# Fitting a minibinder to a peptidase C39-like protein

The target is a peptidase C39-like domain-containing protein from Clostridia, possibly just one domain of it. Its binding site spans helices, strands and loops, mixing hydrophobic side chains with charged ones and exposed backbone.

Target sequence: MRDGGCGAIAACESCIYFARTNGIKNLYPHQSQEISWKEYHDFAYVMKHYLCPRPNGIDTLELFMEGFGEYLADAHDDRLQMEAFHGTHTYEEAVEAVCRQIDNACLIPYLMLKHKNEKGPLEDYIWHWFILAGYEKKEDDLLVKAISYGEHKWFSLKEMWDTGYDKKGGMILYHI

The starting 79-residue minibinder: MSKELIEKIKEFYGLDEKSTPIELTLAIIFKEAHELTAIKEAKEDGLTIEEAIEYVKKKNPQFDLDDEKLKKLIEYYYN

The two are predicted to dock like this:
Amino acid sequence: MRDGGCGAIAACESCIYFARTNGIKNLYPHQSQEISWKEYHDFAYVMKHYLCPRPNGIDTLELFMEGFGEYLADAHDDRLQMEAFHGTHTYEEAVEAVCRQIDNACLIPYLMLKHKNEKGPLEDYIWHWFILAGYEKKEDDLLVKAISYGEHKWFSLKEMWDTGYDKKGGMILYHI
Amino acid sequence: MSKELIEKIKEFYGLDEKSTPIELTLAIIFKEAHELTAIKEAKEDGLTIEEAIEYVKKKNPQFDLDDEKLKKLIEYYYN
Repeated sequence: MRDGGCGAIAACESCIYFARTNGIKNLYPHQSQEISWKEYHDFAYVMKHYLCPRPNGIDTLELFMEGFGEYLADAHDDRLQMEAFHGTHTYEEAVEAVCRQIDNACLIPYLMLKHKNEKGPLEDYIWHWFILAGYEKKEDDLLVKAISYGEHKWFSLKEMWDTGYDKKGGMILYHI
Repeated sequence: MSKELIEKIKEFYGLDEKSTPIELTLAIIFKEAHELTAIKEAKEDGLTIEEAIEYVKKKNPQFDLDDEKLKKLIEYYYN
């Protein structure tokens, strides 16, 4: 079941991450060096205004980019650029994109829609936004580290990319 | 944040020298927001270590926190 806020959370964590690692202070509205529970949840509340819950969730990359883009404009940010990387790309292209982004220390918001891998590690990752934060190359697969609500899990990118459906999500590629 | 606390966070998430700066930074952000600030509040309110364990767990009902690991983190922060 969609929790109604996973896209907004991915955007918030992007903001906090880049504010800390690249010094883009306009992305995060608080000046604290240590993020409190209240600051984190207040920021999530603000972000939900831009990435608000809706009947089908934020189920396209364009909806994420439109909402988060409005936040970036209101924050007067001109450094964090977004590129939609749709699920229509090949698996090989996705592997290259993930490796390039992670090697450049850019976290990757990932949108998983429905998929047919119902009895494996991805069973709970349906209609969900999360973040790719790492990878490990294998002979014929790429393992990726997914971070969702503080949980860190390894998944096969091949399994994530081949959902068995024509309607697929994708990734947001950040450029600074 | 101290070197010792960072190493405890790494241990909790299984991070090592191969882990990315993204993994570490997001782990730190999450621990700050959900555990460390609750521990600081508990100390400021004069809670015992045992009361603080319950307080941190109450603030984080969505997570199944390990009482022994949490106690060690609280003891570290209290001293």

The binder meets the site mainly through its second helix. Each trial mutates the best design so far and is compared with it. All structures and binding outcomes here come from computation, not measurement.

## 1. Ala33Lys/Lys59Asp/Phe63Met

Does Ala33Lys/Lys59Asp/Phe63Met gain or lose affinity? It loses predicted affinity, so the starting design stays. Ala33 forms backbone hydrogen bonds with the target's Ile35 and Trp37. Lysine trades these for a salt bridge to target Glu13 and a hydrogen bond to target Tyr40, while the other mutations remove only glancing contacts. Close backbone pairing may matter more than an added charge pair.

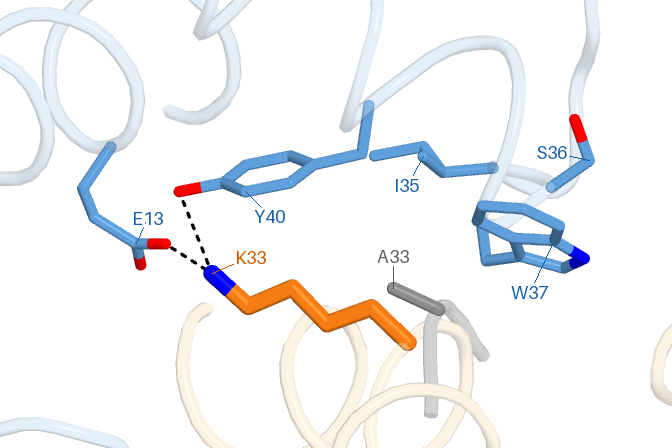
Ala33Lys, with the old side chain gray, the new one orange, and target residues including Glu13, Ile35 and Tyr40 blue. Dashes in these pictures mark polar contacts in a single prediction; the text goes by what most predictions agree on, which may be fewer bonds.

## 2. Tyr13Thr/Leu15Glu/Pro21Phe

Is the effect of Tyr13Thr/Leu15Glu/Pro21Phe positive, negative or null? Strongly negative in the prediction, with no reliable bound structure. Tyr13 had rested against the target's His152, with Leu15 and Pro21 at the interface's fringe. Losing that ring or charging a hydrophobic loop position could contribute.

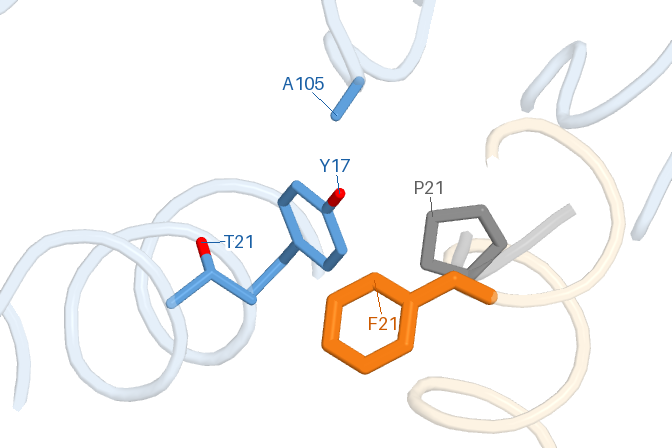
Pro21Phe beside target Tyr17, Thr21 and Ala105.

## 3. Thr25Gln/Ala27Phe/Thr48Ser

After Thr25Gln/Ala27Phe/Thr48Ser, does the binder attach better? Yes, it is predicted to, and all three mutations carry forward. Gln25 keeps threonine's contact with the target's Tyr17 and also reaches its Thr21. Phe27 lies against target His152, which alanine only grazed, although the binder's Tyr13 loses its packing there. Ser48 makes no lasting contact, so the longer reach at 25 and 27 is the likelier explanation.

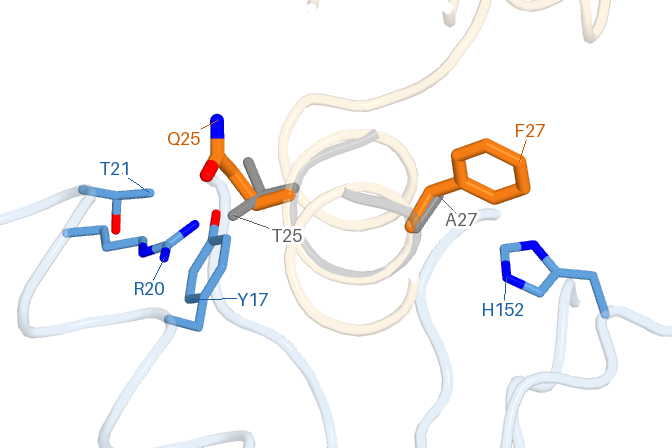
Thr25Gln and Ala27Phe with target Tyr17, Arg20, Thr21 and His152.

## 4. Lys31His/Ile49Val

Should we worry that Lys31His/Ile49Val might wreck binding? No, it is expected to enhance it, and both mutations are kept. Neither position steadily touches the target before or after, so any benefit is presumably indirect. Elsewhere, the binder's Tyr13 and Leu15 engage target His152, and its Lys18 gains a salt bridge to target Glu136.

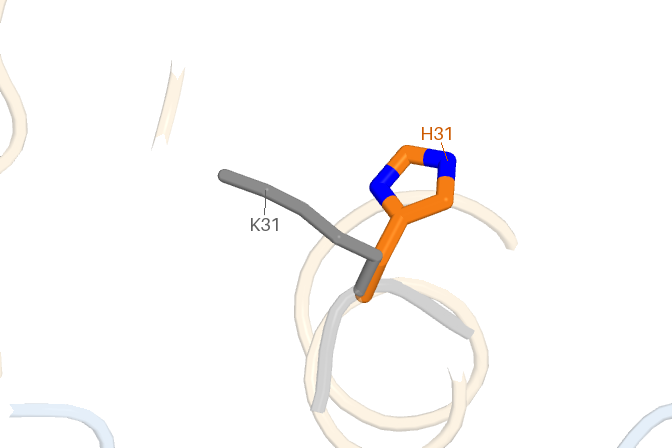
Lys31His, with no target residue close enough to draw.

## 5. Ile28Val/Glu32Tyr/His34Arg

What does Ile28Val/Glu32Tyr/His34Arg do to affinity? Computed affinity falls sharply, and the binder's placement becomes uncertain. Glu32 had formed a salt bridge with the target's Arg20 and a hydrogen bond to its Ile35 backbone, while His34 leaned on target Tyr40. Neutral tyrosine cannot replace that charge pair, which may explain part of the loss.

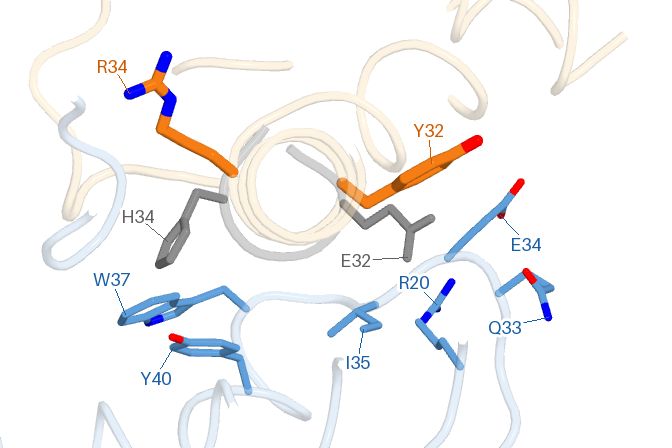
Glu32Tyr and His34Arg near target Arg20, Ile35 and Tyr40.

## 6. Ile6Lys/Pro21Ile

Does Ile6Lys/Pro21Ile make a weaker binder? Yes, the prediction is weaker, and the variant is set aside. Position 6 has no stable target contact either way, and Ile21 only brushes the target's Tyr17, Thr21 and Ala105, where proline made no steady contact. The binder's Tyr13, Leu15 and Lys18 lose their recent gains, perhaps because that stretch shifts.

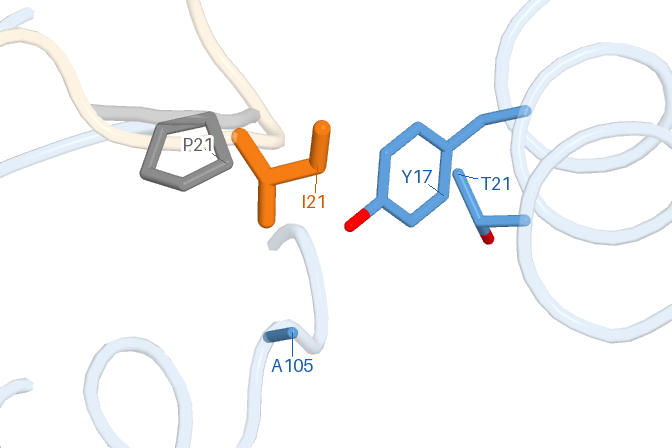
Pro21Ile beside target Tyr17, Thr21 and Ala105.

## 7. Leu26Tyr/Glu32His/Gln62Asn

Is affinity gained or lost with Leu26Tyr/Glu32His/Gln62Asn? Much predicted affinity is lost, and no convincing complex emerges. Leu26 had nestled among the target's Leu107, Ile131 and Ile147, a greasy patch that may not accommodate tyrosine's size and hydroxyl. His32 also removes the negative charge facing target Arg20.

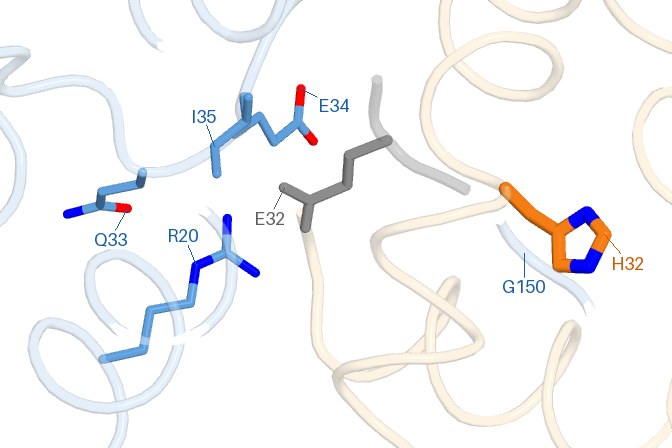
Glu32His, overlaid on the earlier design's pose, near target Arg20, Glu34 and Ile35.

## 8. Phe30Met/Glu32Lys

Is Phe30Met/Glu32Lys positive, negative or neutral for binding? Very negative, as modelled. Met30 retains the ring's contact with the target's Glu13 but loses its Tyr149 and Gly150. Lys32 abandons glutamate's partners for target Gly150, plausibly repelled by target Arg20. The backbone bond between binder Ala33 and target Ile35 also disappears.

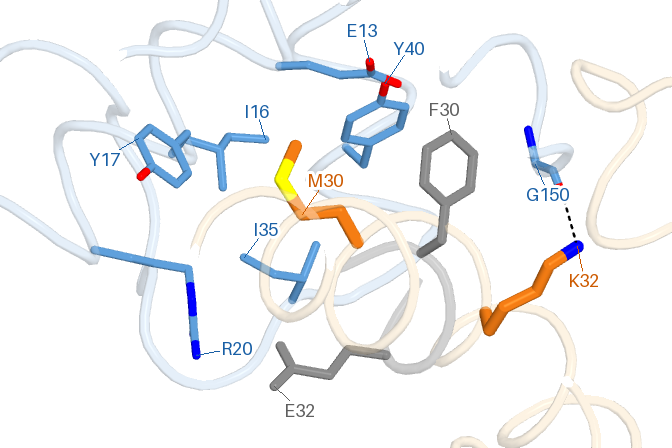
Phe30Met and Glu32Lys with target Glu13, Arg20, Ile35 and Gly150.

## 9. Leu15Thr/Glu23Met/Glu32Asp

Does Leu15Thr/Glu23Met/Glu32Asp help the binder attach? No, predicted attachment is far poorer, with no dependable binding position. Methionine cannot reproduce Glu23's salt bridge to the target's Lys145, and threonine offers target His152 less surface than leucine did. Asp32 keeps its charge but may be too short to reach both the target's Arg20 and its Ile35 backbone.

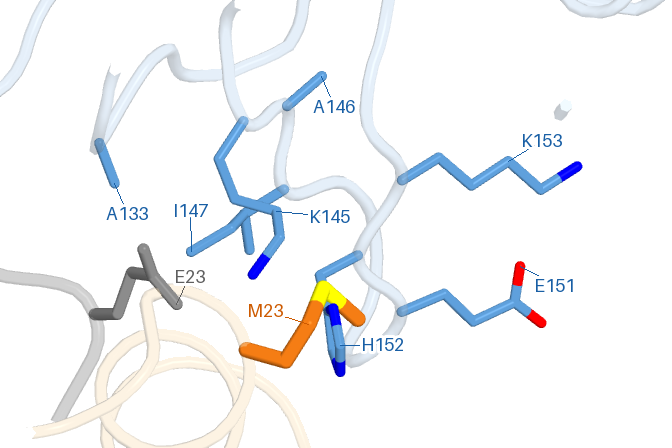
Glu23Met, overlaid on the earlier design's pose, near target Ala133, Lys145 and Ile147.

## 10. Gly14Leu/Phe30Arg/Lys40His

Is Gly14Leu/Phe30Arg/Lys40His cause for concern? Yes, binding is predicted to worsen greatly, leaving the complex poorly defined. Arginine puts a flexible, charged chain where Phe30's ring met the target's Tyr149 and Gly150. Histidine, usually neutral, is probably a poor substitute for Lys40 in its salt bridge with target Glu34.

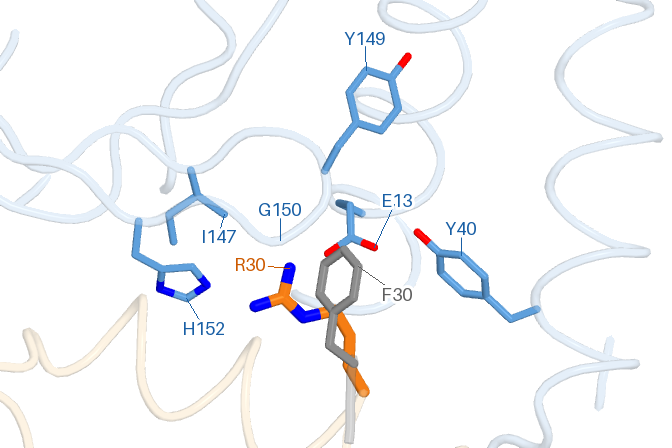
Phe30Arg among target Glu13, Tyr40, Tyr149 and Gly150.

## 11. Ile22Met/Leu26Arg/Thr37Glu

How does affinity respond to Ile22Met/Leu26Arg/Thr37Glu? It drops steeply in the prediction, which gives no trustworthy arrangement. Ile22 and Leu26 had covered the hydrophobic surface around the target's Leu107, where burying arginine's charge is likely costly. Glu37 may also disturb threonine's hydrogen bond to the backbone of target Trp37.

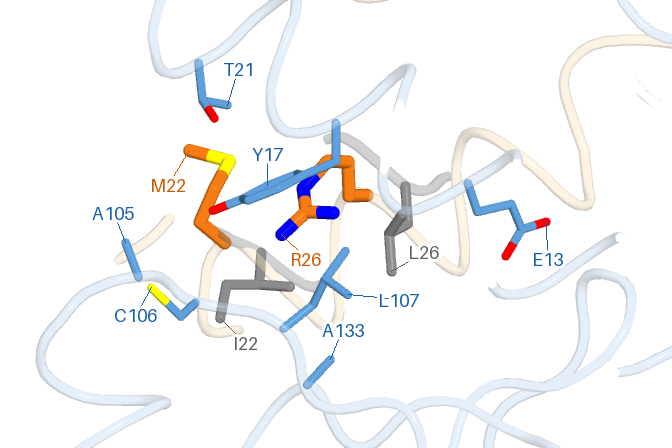
Ile22Met and Leu26Arg, overlaid on the earlier design's pose, near target Tyr17, Leu107 and Ala133.

## 12. Thr20Trp/His34Met

Does Thr20Trp/His34Met weaken the binder? Yes, computed binding is much weaker, and the binder cannot be placed reliably. Thr20 had hydrogen-bonded to the backbone of the target's Ala133, a close approach that tryptophan may obstruct. Replacing His34, which touched target Tyr40, could add to the damage.

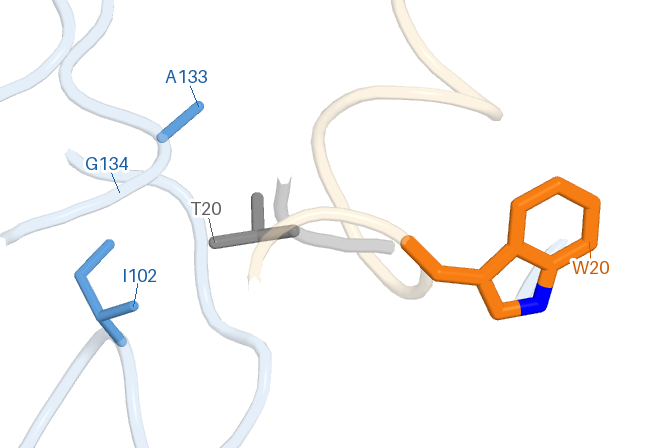
Thr20Trp beside target Ile102, Ala133 and Gly134.

## 13. Ile22Met/Leu26Ser/Phe30Ala

Will Ile22Met/Leu26Ser/Phe30Ala gain affinity or lose it? It is predicted to lose a great deal. Met22 keeps all of isoleucine's partners, but Ser26 and Ala30 only skim surfaces their predecessors covered, including the target's Ile147 and Gly150. The binder's Thr20 also loses its hydrogen bond. The small side chains probably leave the interface underfilled.

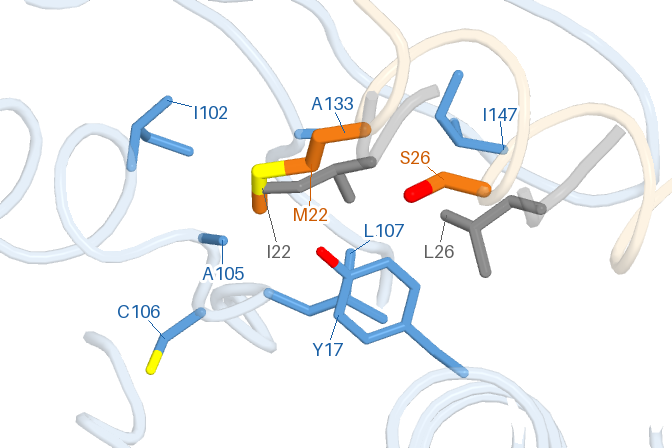
Ile22Met and Leu26Ser with target Tyr17, Leu107, Ala133 and Ile147.

## 14. Glu23Tyr/Glu32Arg/Ala33Leu

Does Glu23Tyr/Glu32Arg/Ala33Leu have a positive effect, a negative one or none? A large negative one is predicted, without a credible bound structure. The acids that paired with the target's Lys145 and Arg20 are both gone, and leucine may crowd the spot where Ala33 approached the backbone of target Ile35.

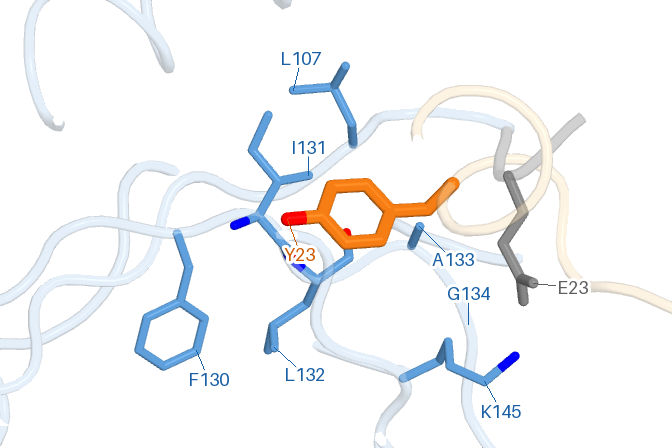
Glu23Tyr, overlaid on the earlier design's pose, near target Ile131, Ala133 and Lys145.

## 15. Gly14Tyr/Lys18His/Phe63Ile

With Gly14Tyr/Lys18His/Phe63Ile, does the binder hold on better? No, its modelled grip is far weaker. Lys18's salt bridge to the target's Glu136 vanishes, as do the faint contacts of Gly14 and Phe63, and binder Tyr13 loses its bond to target His152. Replacing a flexible glycine might reshape the loop, though the contacts alone hardly explain so large a loss.

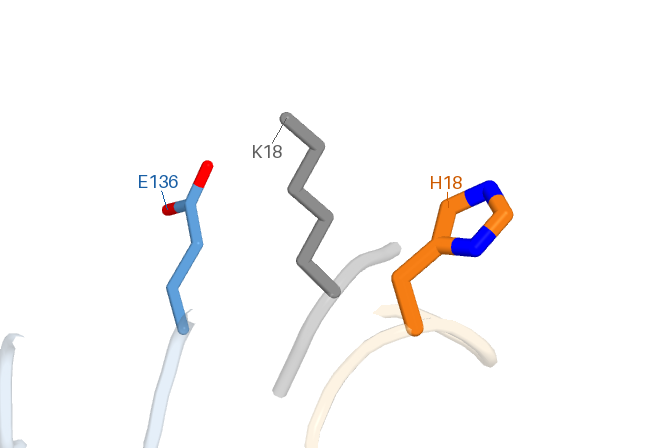
Lys18His beside target Glu136.

## 16. Ile6Lys/Pro21Ile/Glu35Ile

Should we fear for binding with Ile6Lys/Pro21Ile/Glu35Ile? No, it is predicted to improve, and all three mutations are kept. Ile21 lightly touches the target's Tyr17 and Ala105, while binder positions 6 and 35 remain without steady contacts. Among other shifts, binder His34 gains packing against target Trp37, and binder Leu26 loses target Leu107.

This variant differs from trial 6 only by Glu35Ile, so that mutation makes the difference in this background. It might steady the second helix or remove an unfavorable charge, but no direct contact accounts for it.

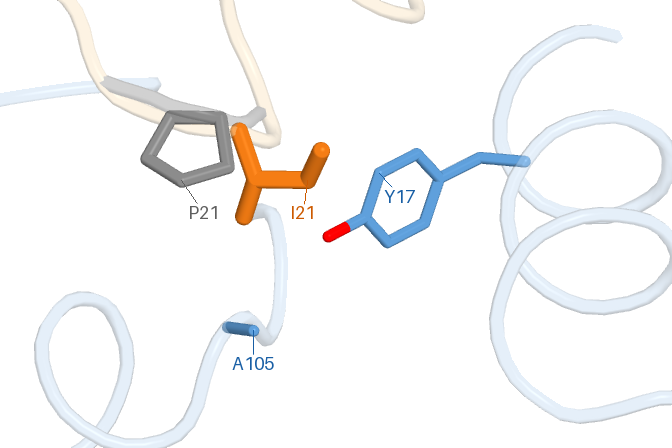
Pro21Ile beside target Tyr17 and Ala105.

## What this target wants from a binder

The best design overall comes from trial 16 and is predicted to bind far better than the start, with a confidently modelled interface. It carries Ile6Lys/Pro21Ile/Thr25Gln/Ala27Phe/Lys31His/Glu35Ile/Thr48Ser/Ile49Val.

Its sequence: MSKELKEKIKEFYGLDEKSTIIELQLFIIFHEAHILTAIKEAKEDGLSVEEAIEYVKKKNPQFDLDDEKLKKLIEYYYN

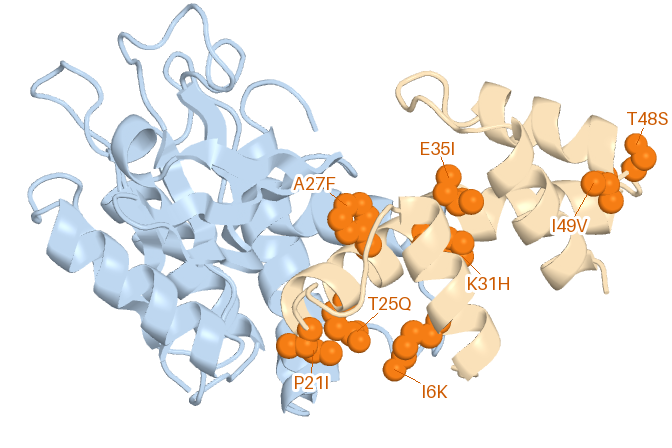
The final complex, with the target pale blue, the binder pale orange, and side chains that differ from the start as orange spheres.

The predictions favor a helix with a well-filled hydrophobic face: aliphatic side chains at binder positions 22 and 26 for the target's Leu107, Ile131 and Ile147 patch, Ile29 against target Ile16, and phenylalanine at 30 against target Tyr149. Glutamine at 25 and phenylalanine at 27 appear to extend that face usefully, and isoleucine is preferred to glutamate at 35, off the interface.

Around that face, they favor binder Glu32 opposite target Arg20, Glu23 opposite target Lys145, and Lys40 opposite target Glu34. The binder's compact Thr20, Ala33 and Thr37 supply hydrogen bonds to the target's backbone.

Because mutations came in groups, most single-position lessons are inferences. Still, the predictions argue against replacing Glu23 or Glu32, shrinking or charging positions 26 and 30, putting tyrosine at 26, or adding bulk at 14, 20 or 33.